# Antibody replacements against PepK from Sulfolobaceae

Target (residues cited without a prefix): MEKGLESIIKKALLEILEIYFGNSKTEKDFDKIYEDVKDSFGYARLDNIRKQLGMTEEQFYGRFREHIMKNYELIQGGQEGMILHGVLYGIIKKR

Starting Fv (heavy chain H:, light chain L:, each numbered sequentially): VH: QVQLQQSGADLVRPGASVKLSCTASGFTFTNYALHWVKQRPEQGLEWIGRINLGNGNTKYAPKFQDKATLTADTSSNTAYLQLSSLTSEDTAVYYCGRLSEVGSWGQGTTLTVSS VL: DIVMTQSQKLMSTSVGDRVSITCKASQIVDIFVAWYQQKPGQSPKPLIYLASKRATGVPDRFTGSGSGTDFTLTINNVQSDDLADYFCLQEYSSTITFGAGTKLELK

Here is the predicted structure of the unmutated complex.
């Protein structure tokens, strides 16, 4: 069994598993975590939601950008988030 | 108008348990989290924990993890704080509240732990 | 636990003054800081949240500032009705911690 072929198959499998796990989280899962981590004033950090969902930044913001934009108010701040016109929006509140 | 009515003052002996209540009106009970805060003279405010009134999930400050139990009864719009193994350190005023921009807190319940 | 330190326990002031109450977090809490006011015999009420946003009904002479670890509540044109205890708190983590409070009194 050739090492080059084994490495290619292993890399492909890891990529498929990453896509599968990234797509397994739903908007309902997002909203449930938001309700658990929002502060008393309704503000939540996007990095906190992402970490509790167990997703990478690429997976999370790729998967949920439209859901966030549609259903949440974006607040400038935080240490990671969505960058719109050069401004970092890392904090959300439900509309 | 939002109201949180807490149970009356209580005097209990060391080693006992007590269950304090907080009854809500004027808002949809299950849409909010309810927080409990302890206040002693000279000690300030200590957050005990909160309960999500919609799903029952709780979070506690580490200091209160083995001391406090938060529950709620959606049929009566009432939340409860149970304190176990009481000592003189548990003598305090206890508040329930929605820690929100409107600031909806109960009137406080004075608990005295004395022999 | 994140410790919130209010270095001044007591501040004396006069009506019309500007006072600044400080609060320092033991680690970064971003802007997840609130300020509460408590008058004698009353339950606490919110003044400021998200470091700088005023709660409902709070006059604009109360302002909040800061981010990261250093936070300030400023009261402009102090009035006798502002005599109270002032607490900061953080809600960056899954737990809430309060500062020990700063009592504001008239000279």
């Amino acid at each position: 069994m050739e090492k080059g072929l084994e490495s290619i198959i292993k890399k492909a499998l890891l990529e498929i598993l990453e896509i599968y796990f990234g797509n397994s989280k739903t908007e309902k899962d997002f909203d449930k975590i938001y309700e658990d981590v929002k502060d008393s004033f309704g503000y939540a950090r996007l990095d906190n939601i992402r970490k509790q969902l167990g997703m990478t930044e690429e997976q999370f913001y790729g998967r949920f950008r439209e859901h966030i934009m549609k259903n949440y108010e974006l607040i400038q701040g935080g240490q990671e988030g969505m960058i719109l016109h050069g401004v970092l929006y890392g904090i959300i509140k439900k509309r | 108008q939002v109201q949180l009515q807490q149970s009356g003052a209580d005097l209990v002996r060391p080693g006992a348990s007590v269950k304090l209540s907080c009854t809500a009106s004027g808002f949809t009970f299950t849409n909010y989290a309810l927080h409990w805060v302890k206040q002693r003279p000279e000690q300030g405010l200590e957050w005990i924990g909160r309960i999500n009134l919609g799903n029952g999930n709780t979070k506690y400050a580490p200091k209160f993890q083995d001391k406090a139990t938060l529950t709620a009864d959606t049929s009566s719009n009432t939340a409860y704080l149970q304190l176990s193994s009481l000592t003189s350190e548990d003598t305090a005023v206890y508040y329930c509240g929605r820690l929100s921009e409107v600031g909806s807190w109960g009137q406080g319940t004075t608990l005295t732990v004395s022999s | 636990d994140i410790v919130m330190t209010q270095s001044q326990k007591l501040m004396s002031t006069s009506v019309g003054d500007r006072v600044s109450i400080t609060c320092k977090a033991s680690q970064i809490v971003d802007i997840f800081v609130a300020w509460y006011q408590q008058k004698p015999g009353q339950s606490p009420k919110p003044l400021i949240y998200l470091a700088s946003k005023r709660a409902t009904g709070v006059p604009d002479r109360f302002t909040g500032s800061g981010s990261g670890t250093d936070f300030t509540l400023t009261i402009n044109n102090v009035q006798s009705d502002d005599l109270a205890d002032y607490f900061c708190l953080q809600e960056y983590s899954s737990t809430i911690t309060f500062g020990a409070g700063t009592k504001l009194e008239l000279k």

All structures and binding effects were predicted from modelled interfaces, not measured.

## L:Tyr92Thr

If L:Tyr92Thr was made, the antibody was predicted to bind worse than the starting design, the initial baseline. In CDR-L3, the tyrosine had rested against Arg45 and hydrogen-bonded to it through its backbone. The mutant could not be placed reliably, perhaps because threonine offers arginine no broad ring to lie against.

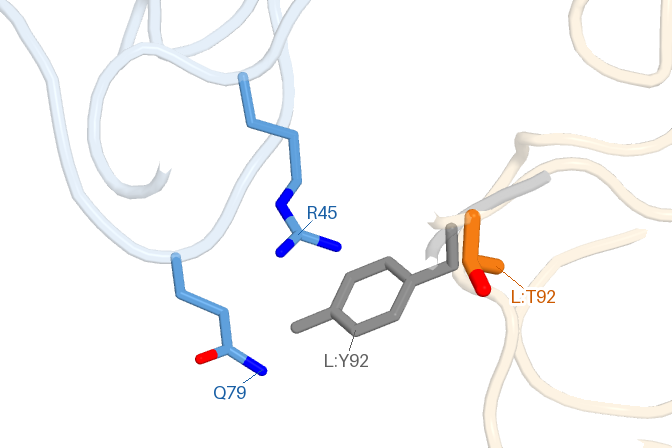
L:Tyr92Thr near Arg45 and Gln79, with the old side chain gray, the new one orange and target residues blue. Throughout, dashed lines are the polar contacts of just the one model drawn; the text goes by what most predictions agree on, which may be fewer bonds.

## H:Asn52Lys

When H:Asn52Lys was introduced, predicted binding held steady, and the baseline stayed. The CDR-H2 asparagine had only grazed Glu35 and Asp36, whereas lysine hydrogen-bonded to both backbones and leaned on Asp36. However, H:Arg50 lost its bond to the Asp36 backbone, possibly cancelling the gain.

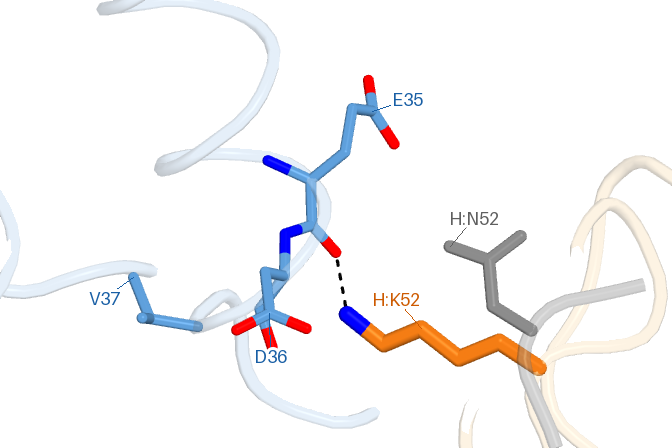
H:Asn52Lys beside Glu35, Asp36 and Val37.

## H:Asn31Asp and L:Ile31Leu

Swapping in H:Asn31Asp and L:Ile31Leu gave a stronger predicted binder, which became the baseline. The CDR-H1 residue made no stable target contact before or after. In CDR-L1, leucine met Ile91 as isoleucine had, while L:Asp30 lost its hydrogen bond to the Gly78 backbone. These contacts did not explain the gain, and neither replacement could be credited alone.

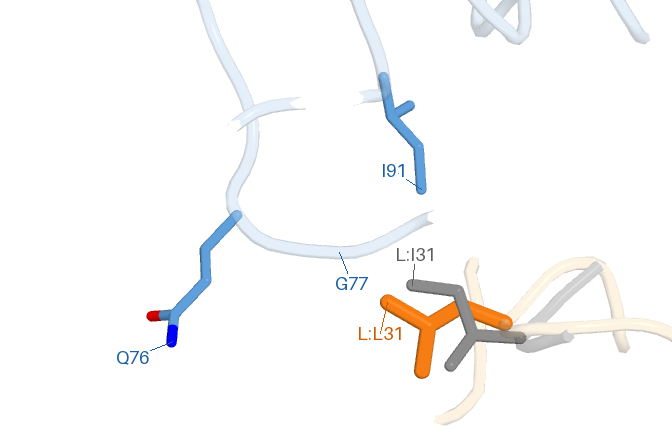
L:Ile31Leu beside Gln76, Gly77 and Ile91.

## H:Asp31Glu and L:Asp30Ser

Together, H:Asp31Glu and L:Asp30Ser appeared to impair predicted binding severely, leaving no dependable pose. H:Asp31 had lacked a lasting target contact, but L:Asp30 in CDR-L1 had hydrogen-bonded to Gln79 in the baseline. The shorter serine may have missed that partner, although the two effects could not be separated.

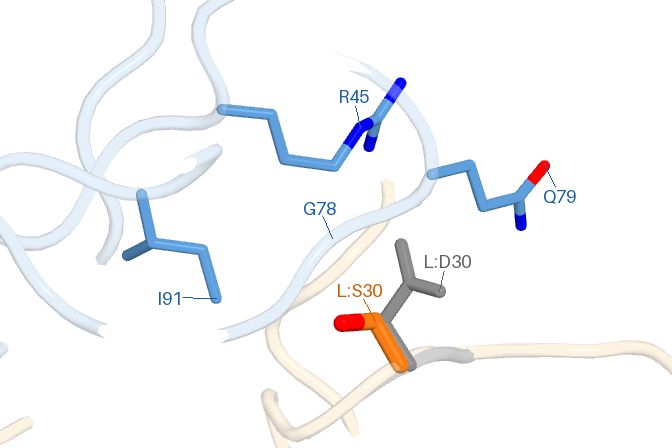
L:Asp30Ser, overlaid on the baseline pose, near Arg45, Gly78, Gln79 and Ile91.

## L:Glu91Thr

If L:Glu91Thr was made, modelled binding worsened. The CDR-L3 glutamate had touched Asp39 and Ser40, hydrogen-bonding to the serine's side chain and backbone. Threonine removed the like-charge pairing with Asp39, hydrogen-bonded to it and touched Phe41. Yet both Ser40 bonds vanished, as did one from H:His35, suggesting that holding Ser40 mattered more than relieving repulsion.

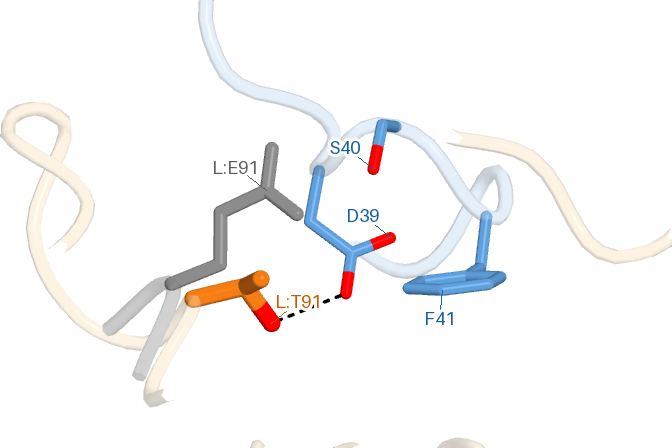
L:Glu91Thr beside Asp39, Ser40 and Phe41.

## H:Asn52Lys in the Asp31/Leu31 antibody

When H:Asn52Lys was introduced into the baseline carrying H:Asp31 and L:Leu31, predicted binding improved, and it was kept. Lysine again turned glancing contacts into hydrogen bonds with the Glu35 and Asp36 backbones. This time it also formed a salt bridge with Asp36, and no bond was lost elsewhere, which plausibly explained the different result.

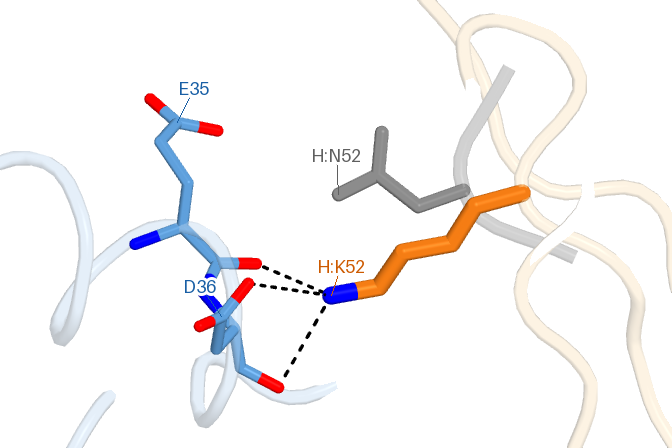
H:Asn52Lys beside Glu35 and Asp36.

## L:Tyr92Lys

Swapping in L:Tyr92Lys produced a much weaker predicted binder with an uncertain pose. Lysine removed the ring that had lain against Arg45, as threonine had, and probably added repulsion between two positive charges.

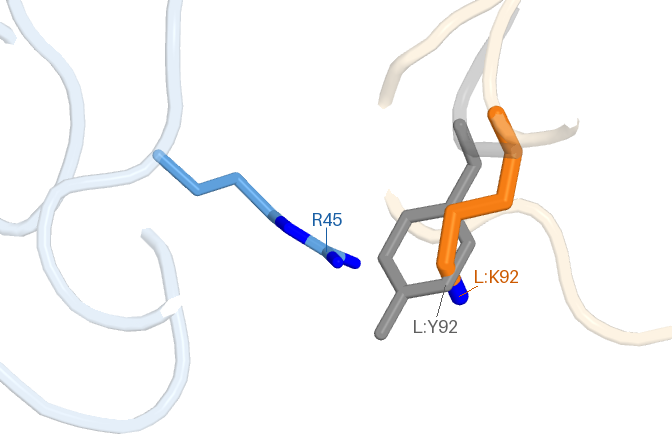
L:Tyr92Lys near Arg45.

## L:Ala34Met and L:Glu91Thr

L:Ala34Met with L:Glu91Thr appeared to damage modelled binding badly, and no reliable complex emerged. The CDR-L1 alanine had just brushed Phe41, so methionine may have crowded that ring. However, L:Glu91Thr had already cost the Ser40 bonds in an earlier baseline, leaving methionine's share unclear.

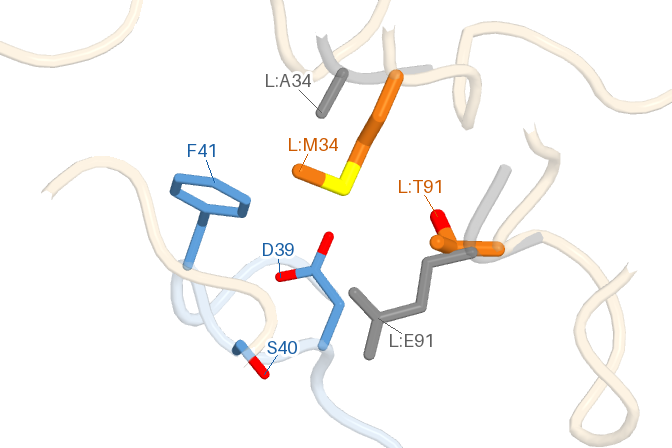
L:Ala34Met and L:Glu91Thr near Asp39, Ser40 and Phe41.

## H:Glu101Trp and L:Ile96Leu

If H:Glu101Trp and L:Ile96Leu were made, the antibody was expected to bind far worse. The CDR-H3 glutamate had formed a salt bridge with Lys93, which tryptophan cannot do, while the CDR-L3 isoleucine had only skimmed Ser40. With two replacements and no trustworthy pose, the cause remained open.

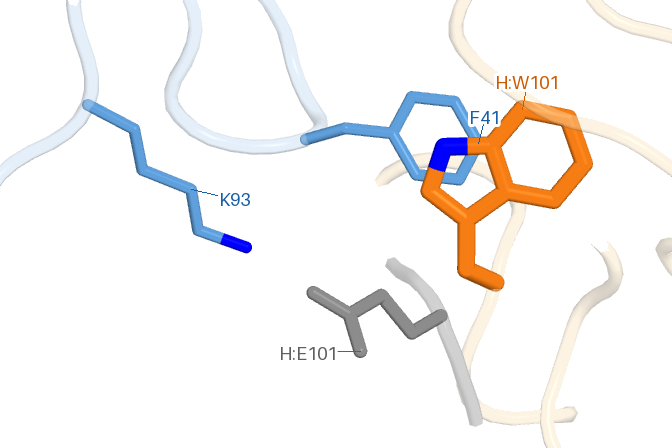
H:Glu101Trp, overlaid on the baseline pose, near Phe41 and Lys93.

## H:Ser100Arg

When H:Ser100Arg was introduced, computed binding declined. Both residues made only marginal contact with Ser40 and Phe41 from CDR-H3, so the contacts gave no explanation. Arginine added bulk and charge without finding a partner on the target.

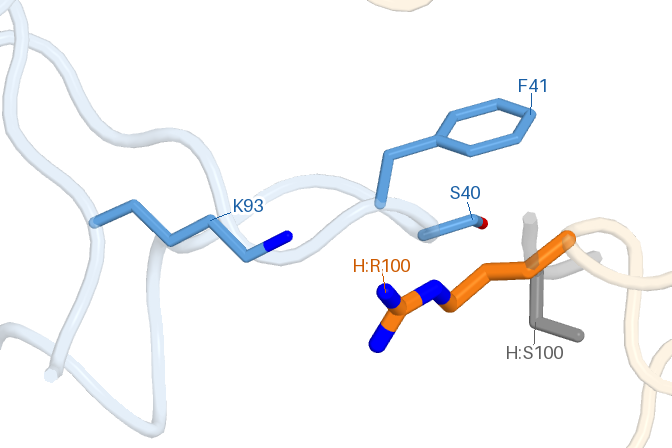
H:Ser100Arg near Ser40, Phe41 and Lys93.

## L:Phe32Tyr

Swapping in L:Phe32Tyr left a far weaker predicted binder that could not be positioned with confidence. The CDR-L1 phenylalanine had nestled among Asp39, Tyr43, Arg45 and Ile91. Tyrosine adds only a hydroxyl, but such an enclosed site may have lacked the room or a hydrogen-bonding partner for it.

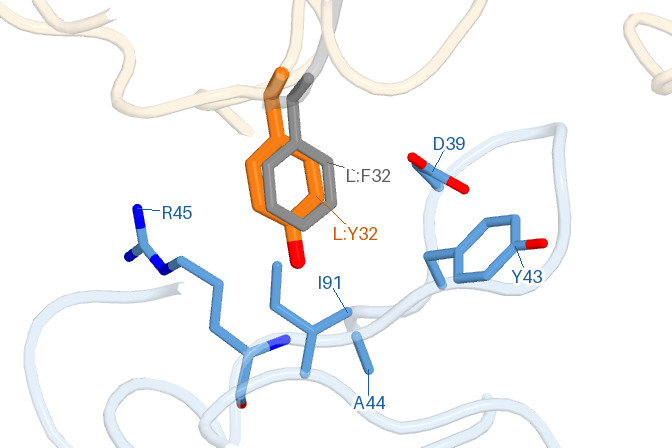
L:Phe32Tyr among Asp39, Tyr43, Ala44, Arg45 and Ile91.

## L:Tyr92Glu

L:Tyr92Glu appeared to weaken predicted binding greatly. Glutamate formed a salt bridge with Arg45, but tyrosine's packing and backbone hydrogen bond disappeared, along with the H:Lys52 salt bridge to Asp36. Taken with threonine and lysine, this suggested that Arg45 was better served by a ring than by a complementary charge.

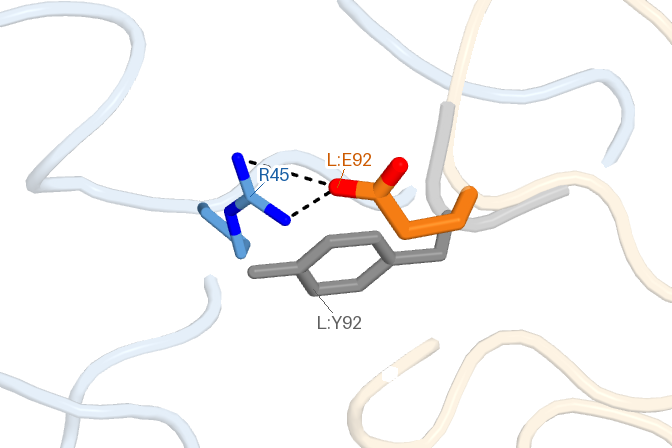
L:Tyr92Glu beside Arg45.

## L:Phe32Tyr and L:Leu50Ala

If L:Phe32Tyr and L:Leu50Ala were combined, modelled binding was far worse and the pose unresolved. The CDR-L2 leucine had pressed against Tyr43, next to the phenylalanine's site. Trimming it did not rescue L:Phe32Tyr, which had been very damaging by itself, so alanine's own effect stayed unknown.

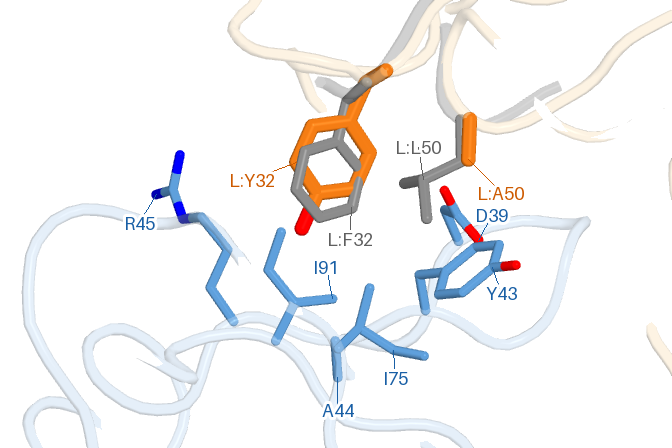
L:Phe32Tyr and L:Leu50Ala near Asp39, Tyr43, Arg45 and Ile91.

## H:Leu99Met

When H:Leu99Met was introduced, expected binding was essentially unchanged, and leucine stayed. Both CDR-H3 residues made only light contact with Ser40 and Phe41, so exchanging similarly sized nonpolar side chains probably altered little.

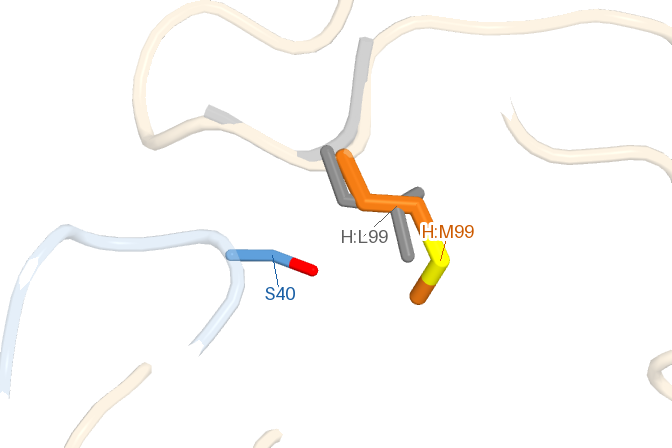
H:Leu99Met near Ser40.

## L:Ile96Arg

Swapping in L:Ile96Arg gave a much stronger predicted binder, which became the baseline. Isoleucine had skimmed Ser40, and arginine only brushed Lys38 and Asp39. The new packing came elsewhere, between L:Phe32 and Ala44 and between framework L:Pro46 and Phe41. Arginine may have acted indirectly, settling the interface or offsetting the negative charges of Asp39 and L:Glu91.

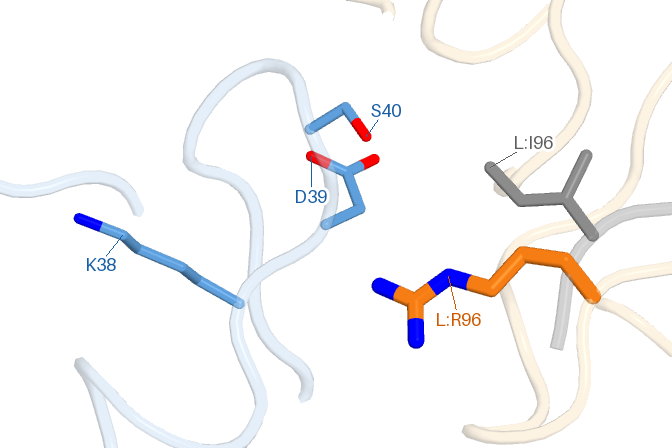
L:Ile96Arg near Lys38, Asp39 and Ser40.

## H:Glu101Leu

H:Glu101Leu appeared to impair computed binding. In this baseline, glutamate merely grazed Phe41 and no longer bridged to Lys93. Leucine made no persistent target contact, although H:Ser100 gained packing against Ser40. These small changes did not account for the decline.

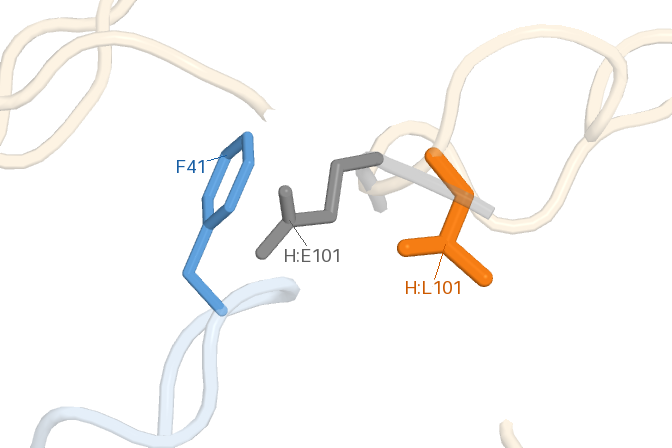
H:Glu101Leu near Phe41.

## L:Leu31Phe and L:Tyr49Pro

If L:Leu31Phe and L:Tyr49Pro were made, predicted binding worsened. Phenylalanine kept the Ile91 contact and added Gly77, while proline in the framework kept Phe41 but lost Tyr43. Elsewhere, L:Asp30 bonded to the Gly78 backbone, L:Tyr36 reached Phe41 and L:Lys53 reached Ile75, but H:Lys52 lost its bond to the Glu35 backbone. The losses apparently outweighed the gains, though neither replacement was isolated.

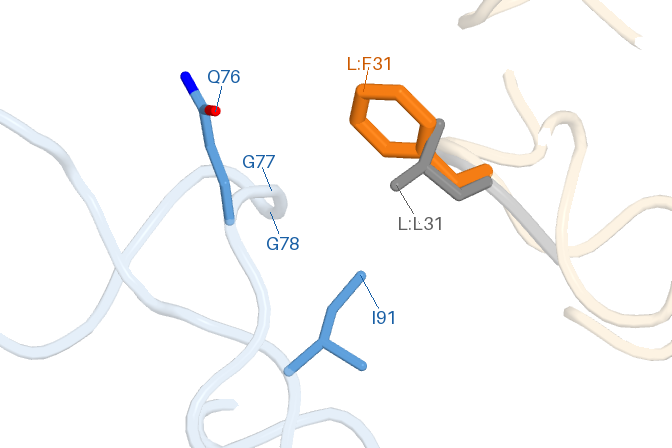
L:Leu31Phe beside Gln76, Gly77, Gly78 and Ile91.

## L:Glu91Arg

When L:Glu91Arg was introduced, modelled binding fell sharply, and no credible pose remained. Arginine might have complemented Asp39, but it cannot accept hydrogen bonds as glutamate does. As with threonine, disruption of the Ser40 bonds was a likely cause, perhaps compounded by bulk and the charge of L:Arg96.

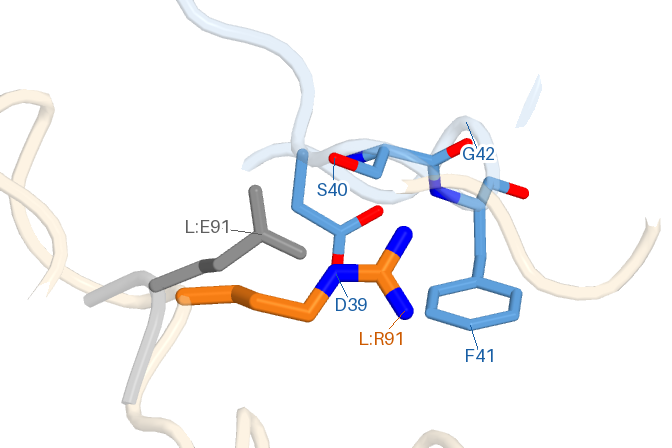
L:Glu91Arg, overlaid on the baseline pose, near Asp39, Ser40, Phe41 and Gly42.

## The final design and the target's preferences

The best design carried H:Asn31Asp, L:Ile31Leu, H:Asn52Lys and L:Ile96Arg. It was predicted to bind far better than the start, with a confidently modelled interface.

Final Fv: VH: QVQLQQSGADLVRPGASVKLSCTASGFTFTDYALHWVKQRPEQGLEWIGRIKLGNGNTKYAPKFQDKATLTADTSSNTAYLQLSSLTSEDTAVYYCGRLSEVGSWGQGTTLTVSS VL: DIVMTQSQKLMSTSVGDRVSITCKASQIVDLFVAWYQQKPGQSPKPLIYLASKRATGVPDRFTGSGSGTDFTLTINNVQSDDLADYFCLQEYSSTRTFGAGTKLELK

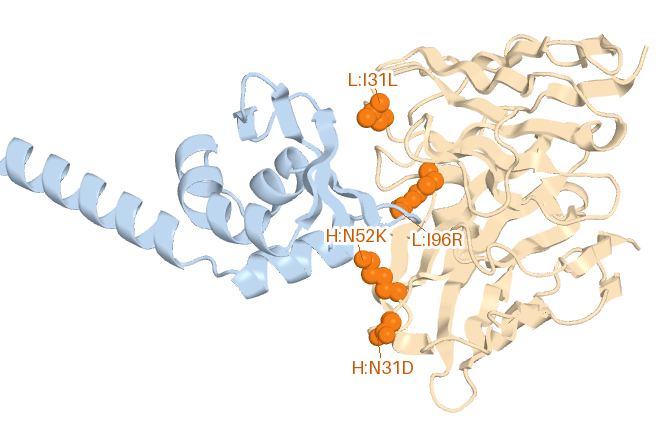
The final complex, with the target pale blue, the antibody pale orange and replaced side chains as orange spheres.

The predictions favored an interface carried mostly by the light chain. Its center was the plain aromatic ring of L:Phe32, against Asp39, Tyr43, Ala44, Arg45 and Ile91. Around it, L:Tyr92 laid a ring against Arg45, and nonpolar L:Leu31 met Ile91. L:Pro46 and L:Tyr49 covered Phe41, while L:Tyr49, L:Leu50 and L:Lys53 flanked Tyr43.

Among polar residues, the models preferred L:Glu91 as a hydrogen-bonding partner for Ser40, despite nearby Asp39. They also favored long, positive side chains at two sites: H:Lys52, where it could bridge to Asp36, and L:Arg96, which made little direct contact.

They disfavored a hydroxyl at L:32, small or charged substitutes for L:Tyr92, threonine or arginine at L:91, arginine at H:100 and leucine at H:101. Matching a target charge did not pay when it cost established packing or hydrogen bonds.